Designing a minibinder against a MoaB/Mog domain-containing protein

The target is a MoaB/Mog domain-containing protein from the FCB group of bacteria.

Target sequence: MKHQPPIEIYSIGTELLSGQIQDTNSYWMAQQIAALGGYVRRIAILDDDVDELQSVLADACTRQTRMIITTGGLGPTPDDLTVSVLASILGVDVEVDEELVQHFMKSRDIAKREDVSEGLLKMATKPVGAIAHTNPAGVAPCVQATKDETTICAIPGPPR

Starting binder: MMTEEEFEELVREELEEMRERIEEVLEDDDDDDDDEVEEAILPILAEAIIALVFNWWAYLYGRRRQ

All structures and binding effects described here come from computation, not experiment.

Round 1. What happens if the binder changes Asp35 to Asn, Leu60 to Val and Arg64 to Lys? Result: The predicted effect is negative, so the starting design remains the parent. In that design, Leu60 and Arg64 rest against target Pro159, and Arg64 also hydrogen-bonds to the backbone of target Arg160. The variant cannot be placed reliably, and no single change can be blamed.

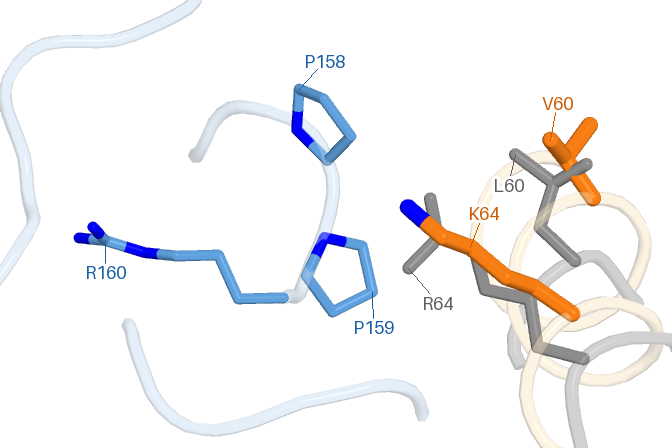
Arg64 to Lys and Leu60 to Val near target Pro159 and Arg160, with old side chains in gray, new ones in orange and target residues in blue. Dashes in these pictures mark polar contacts in a single prediction; the text counts only contacts that most of the models share.

Round 2. How does Ala48 to His fare? Result: It is predicted to impair binding severely and is dropped. Ala48 only grazes target Leu36, yet with His there is no convincing bound structure. A larger, polar ring may fit poorly beside that leucine.

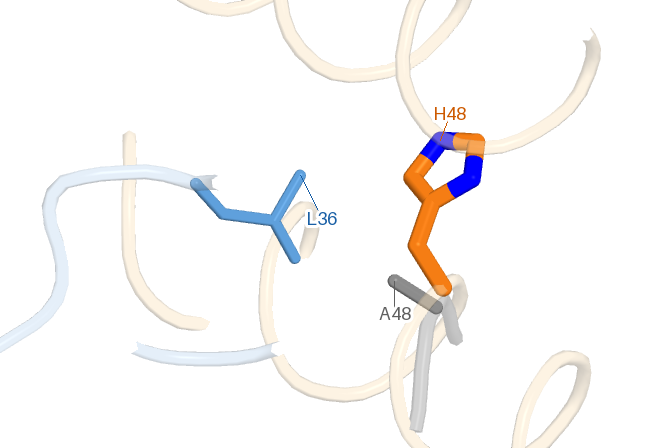
Ala48 to His beside target Leu36.

Round 3. What about Leu42 to Tyr? Result: The change is computed to be highly unfavorable, and the parent stays. Leu42 lies against target Pro5, Arg66 and Met67. The variant has no dependable placement, perhaps because this spot is too tight for an aromatic ring.

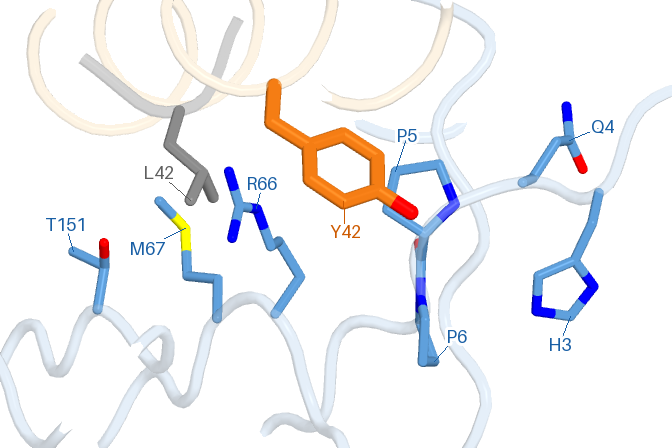
Leu42 to Tyr among target Pro5, Arg66 and Met67.

Round 4. What does Phe54 to Gly do? Result: It is predicted to be strongly deleterious and is discarded. Phe54 covers target His133 through Pro136, along with Cys142. Gly removes the ring and tends to destabilize helices, either of which could explain why the modelled complex becomes uncertain.

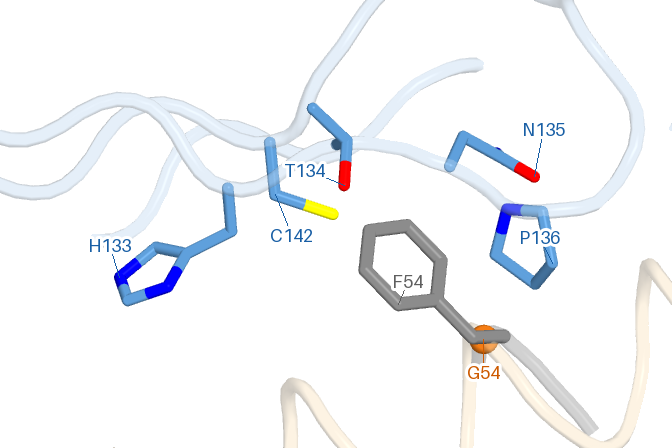
Phe54 to Gly against target His133 through Pro136 and Cys142.

Round 5. How does the first helix respond to Phe7 to Leu, Val11 to Ala and Leu15 to Asp? Result: The predicted effect is strongly negative, and none is kept. In the parent, Phe7 touches target Trp28, Val11 is peripheral, and Leu15 meets target Gln32, Ala35 and Leu36. No reliable complex emerges. Smaller side chains and a charge beside this largely nonpolar patch are both plausible causes.

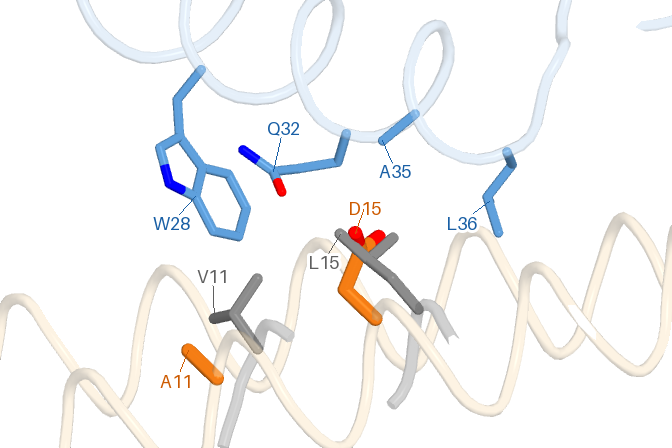
Leu15 to Asp and Val11 to Ala, overlaid on the parent's pose, near target Trp28, Gln32, Ala35 and Leu36.

Round 6. What follows from Leu42 to Thr with Leu45 to Ile? Result: The pair is predicted to improve binding and becomes the parent. Leu45 touched only target Leu36, whereas Ile45 also reaches Pro5, Ile7 and Met67. Thr42 gives up target Pro5 but keeps Arg66 and Met67. Elsewhere, binder Asp35 gains a salt bridge and a backbone hydrogen bond with target Arg66, while binder Phe7 leaves target Trp28. Isoleucine's branching may suit this hydrophobic patch, though neither change is tested alone.

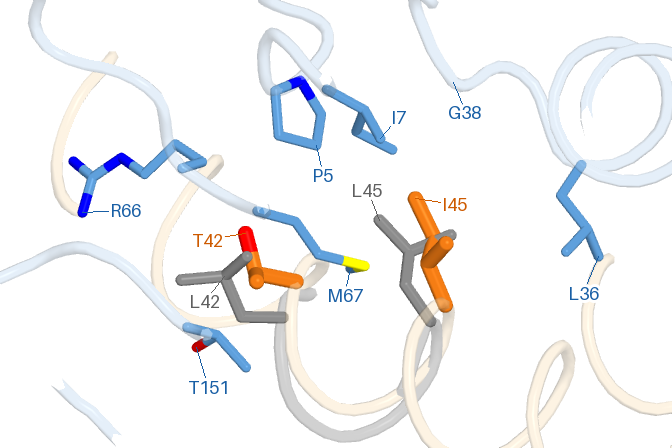
Leu45 to Ile and Leu42 to Thr among target Pro5, Ile7, Leu36, Arg66 and Met67.

Round 7. What is the effect of Ile50 to Ala? Result: It is computed to be very unfavorable, so Ile50 stays. That side chain sits against target His133 and Cys142, which a lone methyl group probably cannot cover. The variant's position on the target is unresolved.

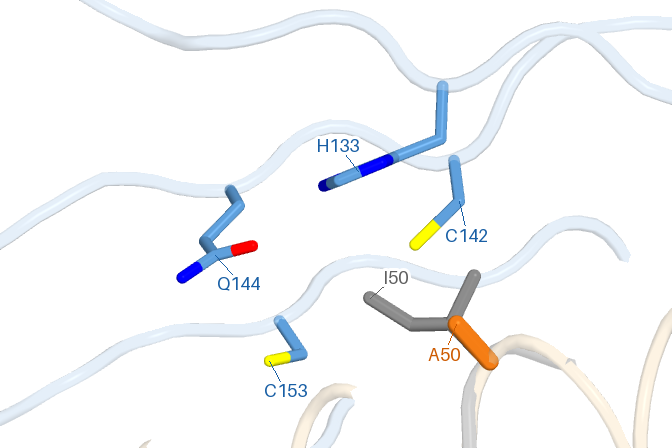
Ile50 to Ala, overlaid on the parent's pose, near target His133, Cys142 and Cys153.

Round 8. How do Leu15 to Glu, Glu39 to Ala and Ala46 to Met fare together? Result: They are predicted to impair binding greatly and are dropped. Removing Glu39 should ease repulsion from target Glu149. However, Glu15 brings charge toward target Ala35 and Leu36, and Met46 adds bulk where Ala already touches target Met67. With no trustworthy structure, either remains a suspect.

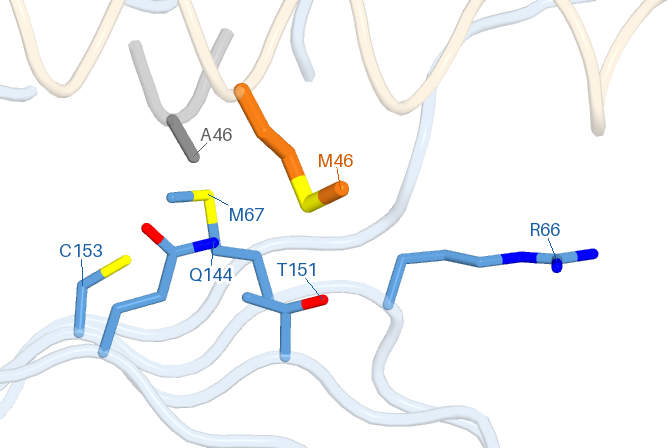
Ala46 to Met near target Met67, Thr151 and Cys153.

Round 9. What happens with Trp56 to Tyr? Result: The predicted effect is positive, and Tyr56 is carried forward. Trp56 contacted target Asn25 and Trp28, while Tyr keeps only the latter. Meanwhile, binder Phe7, Ala48 and Ile49 pick up target Trp28, Leu36 and Met29, respectively. The smaller ring may let both helices settle more closely.

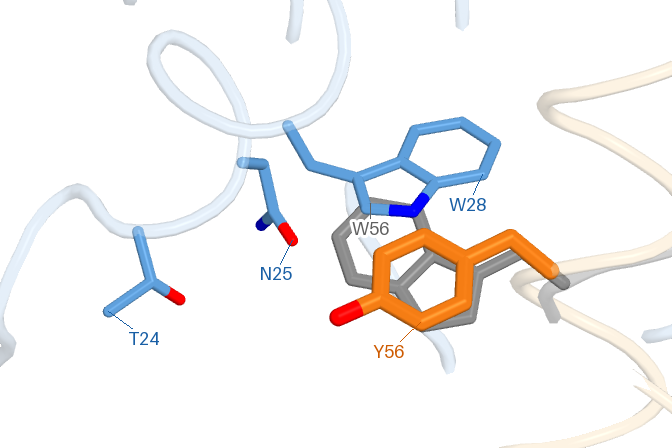
Trp56 to Tyr beside target Asn25 and Trp28.

Round 10. What about Tyr61 to Phe? Result: The change is predicted to be neutral, and the parent is retained. Both rings lean on target Pro159, suggesting that the hydroxyl contributes little.

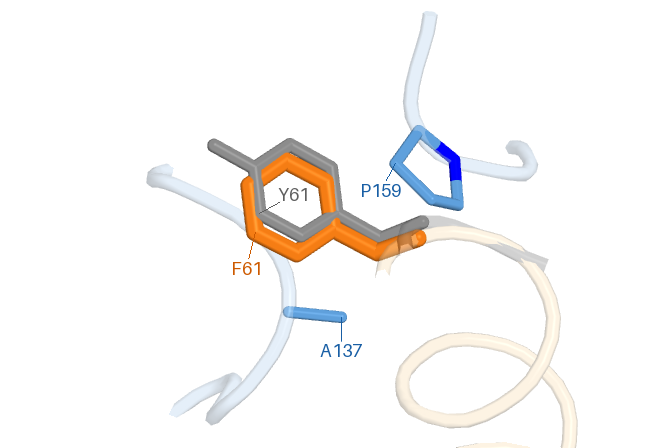
Tyr61 to Phe near target Ala137 and Pro159.

Round 11. What comes of Leu15 to His with Ile49 to Phe? Result: The pair is predicted to be deleterious and is set aside. His15 still touches target Ala35 and Leu36 and now hydrogen-bonds to Gln32. Phe49 keeps isoleucine's contacts with target Met29, Ile33 and Ile69, adding Met67 and Ile155. But binder Ile22, Ile45 and Leu52 lose packing, so the new rings may gain contacts at their neighbors' expense.

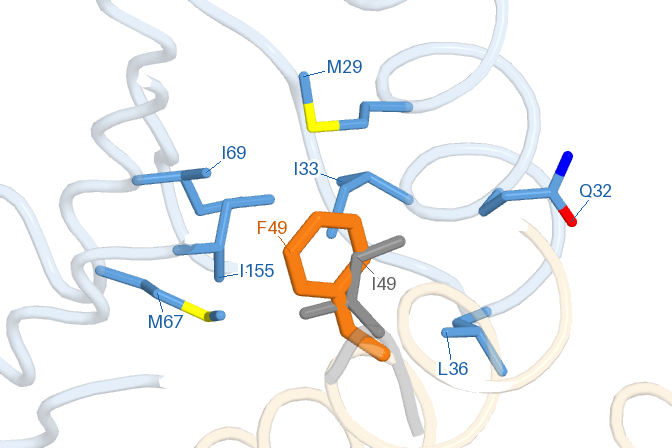
Ile49 to Phe among target Met29, Ile33, Met67, Ile69 and Ile155.

Round 12. How does the binder take Arg19 to Gln, Pro43 to Lys and Tyr61 to Lys? Result: The trio is computed to be favorable and becomes the parent. Arg19 lay against target Leu36, whereas Gln19 hydrogen-bonds to the backbone of target Ala35. Lys61 keeps target Pro159 and adds Ala137. Position 43 has no consistent target contact before or after, but removing its proline may steady the second helix. Any of these could contribute.

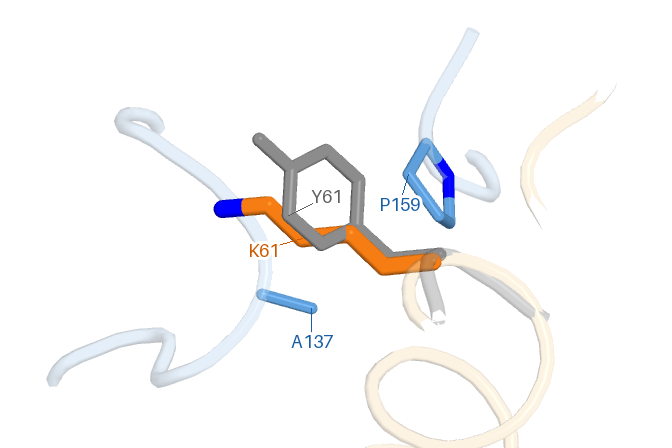
Tyr61 to Lys near target Ala137 and Pro159.

Round 13. What do Ile41 to Val and Leu52 to Lys bring? Result: Their predicted effect is sharply negative, and the parent stands. Val41 keeps target Pro5 but loses His3. Lys52 retains leucine's contacts with target Trp28 and Gln32 and hydrogen-bonds to the latter. That bond may not repay the cost of partly burying a charge, though the shorter Val41 could also matter.

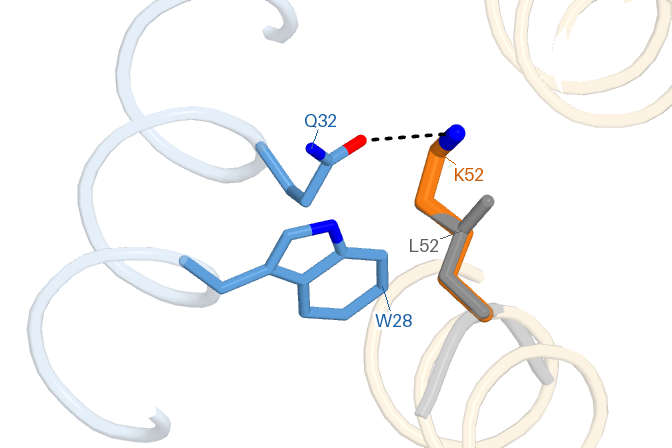
Leu52 to Lys beside target Trp28 and Gln32.

Round 14. What if the changes are Val11 to Leu, Leu15 to Phe and Ala48 to Glu? Result: The set is predicted to be highly deleterious and is rejected. In the parent, these positions face the target helix spanning Trp28 to Leu36, with only Leu15 in firm contact. Crowding or the new charge might be responsible, but the modelled complex is too uncertain to tell.

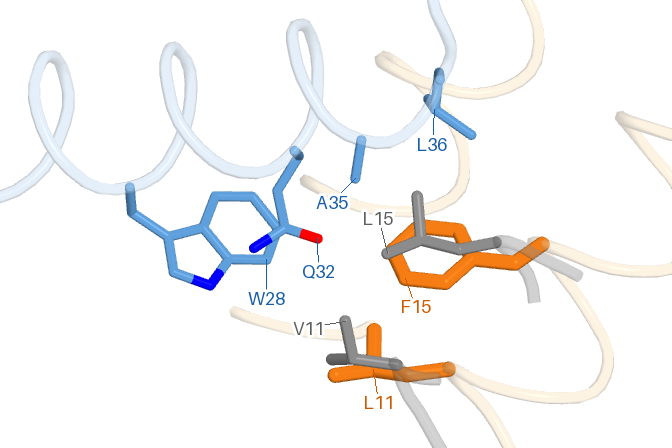
Leu15 to Phe and Val11 to Leu along target Trp28, Gln32, Ala35 and Leu36.

Round 15. How does Tyr56 to Ile compare? Result: It is predicted to impair binding substantially, so Tyr56 remains. Ile still touches target Trp28, but binder Leu15, Ile49 and Ile50 lose contacts while Trp57 and Leu60 gain some. A flat aromatic ring may seat the binder against target Trp28 better than a branched side chain does.

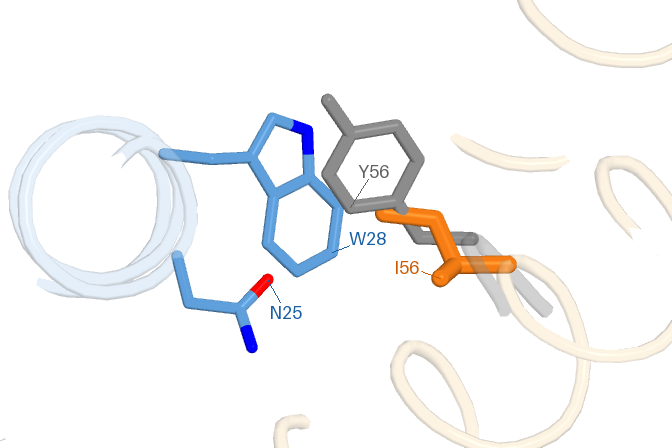
Tyr56 to Ile beside target Asn25 and Trp28.

Round 16. What about Val37 to Pro with Phe54 to Tyr? Result: The pair is computed to be strongly unfavorable and is not kept. Tyr54 adds hydrogen bonds to the backbone of target His133, Thr134 and Cys142, but loses packing on His133 and Pro156. Pro37 touches target His3 as Val did, while nearby binder Asp35 loses its bonds to target Arg66. Proline may distort the helix, or the hydroxyl may displace the ring.

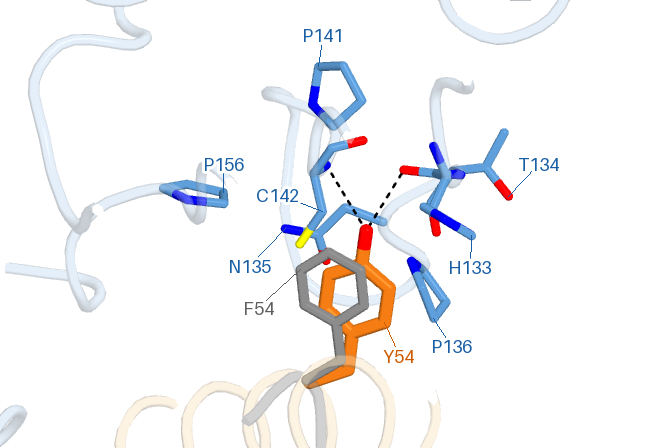
Phe54 to Tyr against target His133 through Pro136, Cys142 and Pro156.

Round 17. What follows from Glu38 to Arg and Lys61 to Gln? Result: The predicted effect is negative, leaving the parent in place. Arg38 hydrogen-bonds to the backbone of target Lys2, but replaces a salt bridge to target Arg66 with a like charge. Gln61 stays on target Pro159 and trades packing on Ala137 for a backbone hydrogen bond. The charge reversal seems the likelier cause, although it is not isolated.

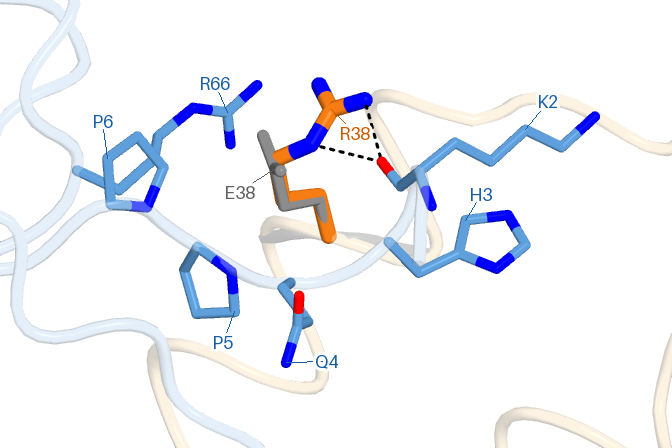
Glu38 to Arg near target Lys2, Pro5 and Arg66.

Round 18. How do Ile45 to Met and Val53 to Ser fare? Result: Together they are predicted to be neutral, and the parent is unchanged. Met45 keeps target Leu36 but loses Ile7 and Met67, and Ser53 keeps target Ile155 but loses Met29. Binder Val11, Phe54 and Tyr56 gain packing, yet the contacts do not clearly explain the even outcome.

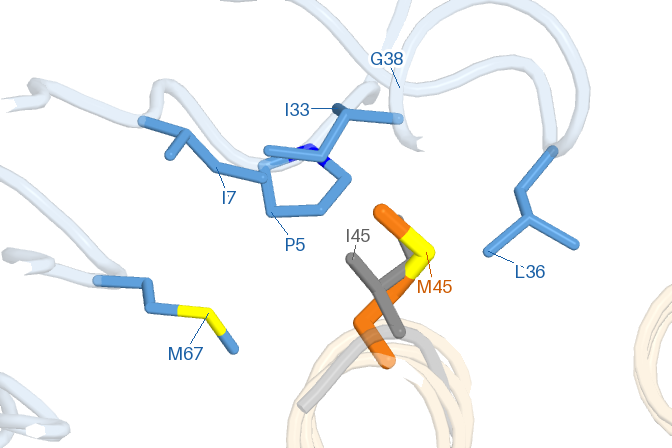
Ile45 to Met among target Ile7, Leu36 and Met67.

The best design is the one from round 12, which is predicted to bind far better than the start. It combines Arg19 to Gln, Leu42 to Thr, Pro43 to Lys, Leu45 to Ile, Trp56 to Tyr and Tyr61 to Lys.

Final binder: MMTEEEFEELVREELEEMQERIEEVLEDDDDDDDDEVEEAITKIIAEAIIALVFNYWAYLKGRRRQ

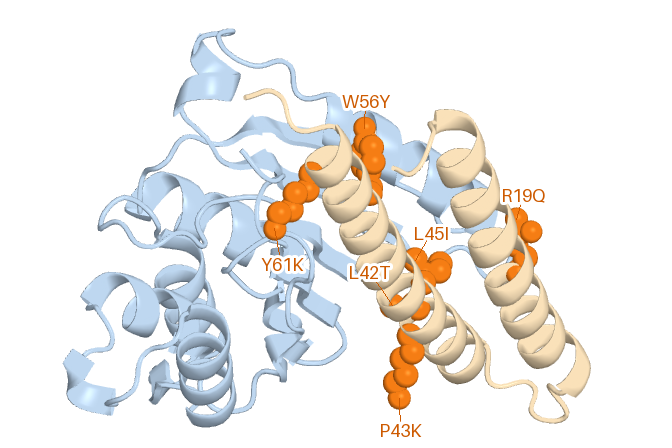
The final complex, with the target in pale blue, the binder in pale orange and side chains that differ from the start as orange spheres.

What does this target want from a binder? The predictions favor a closely fitted hydrophobic face on the second helix. Ile45 and Ile49 cover the target patch around Ile33, Leu36 and Met67, while Ile50 and Phe54 lie on target His133 and Cys142. Trp57, never varied, hydrogen-bonds to the backbone of target Pro156 and Gly157. Against target Trp28, binder position 56 does best with an aromatic ring, Tyr ahead of Trp.

Around that core, the models favor leucines at binder positions 15 and 52, compact residues at 42 and 48, and acids at 35 and 38 facing target Arg66, though much of this evidence comes from combined changes. Position 61 appears more tolerant, as do 45 and 53 when changed together.

The predictions argue against stripping down binder Ile50 or Phe54, placing rings at 42 or 48 and, more tentatively, adding charge to the hydrophobic face or proline to the second helix. Extra contacts and hydrogen bonds count for little in these models when the surrounding fit suffers.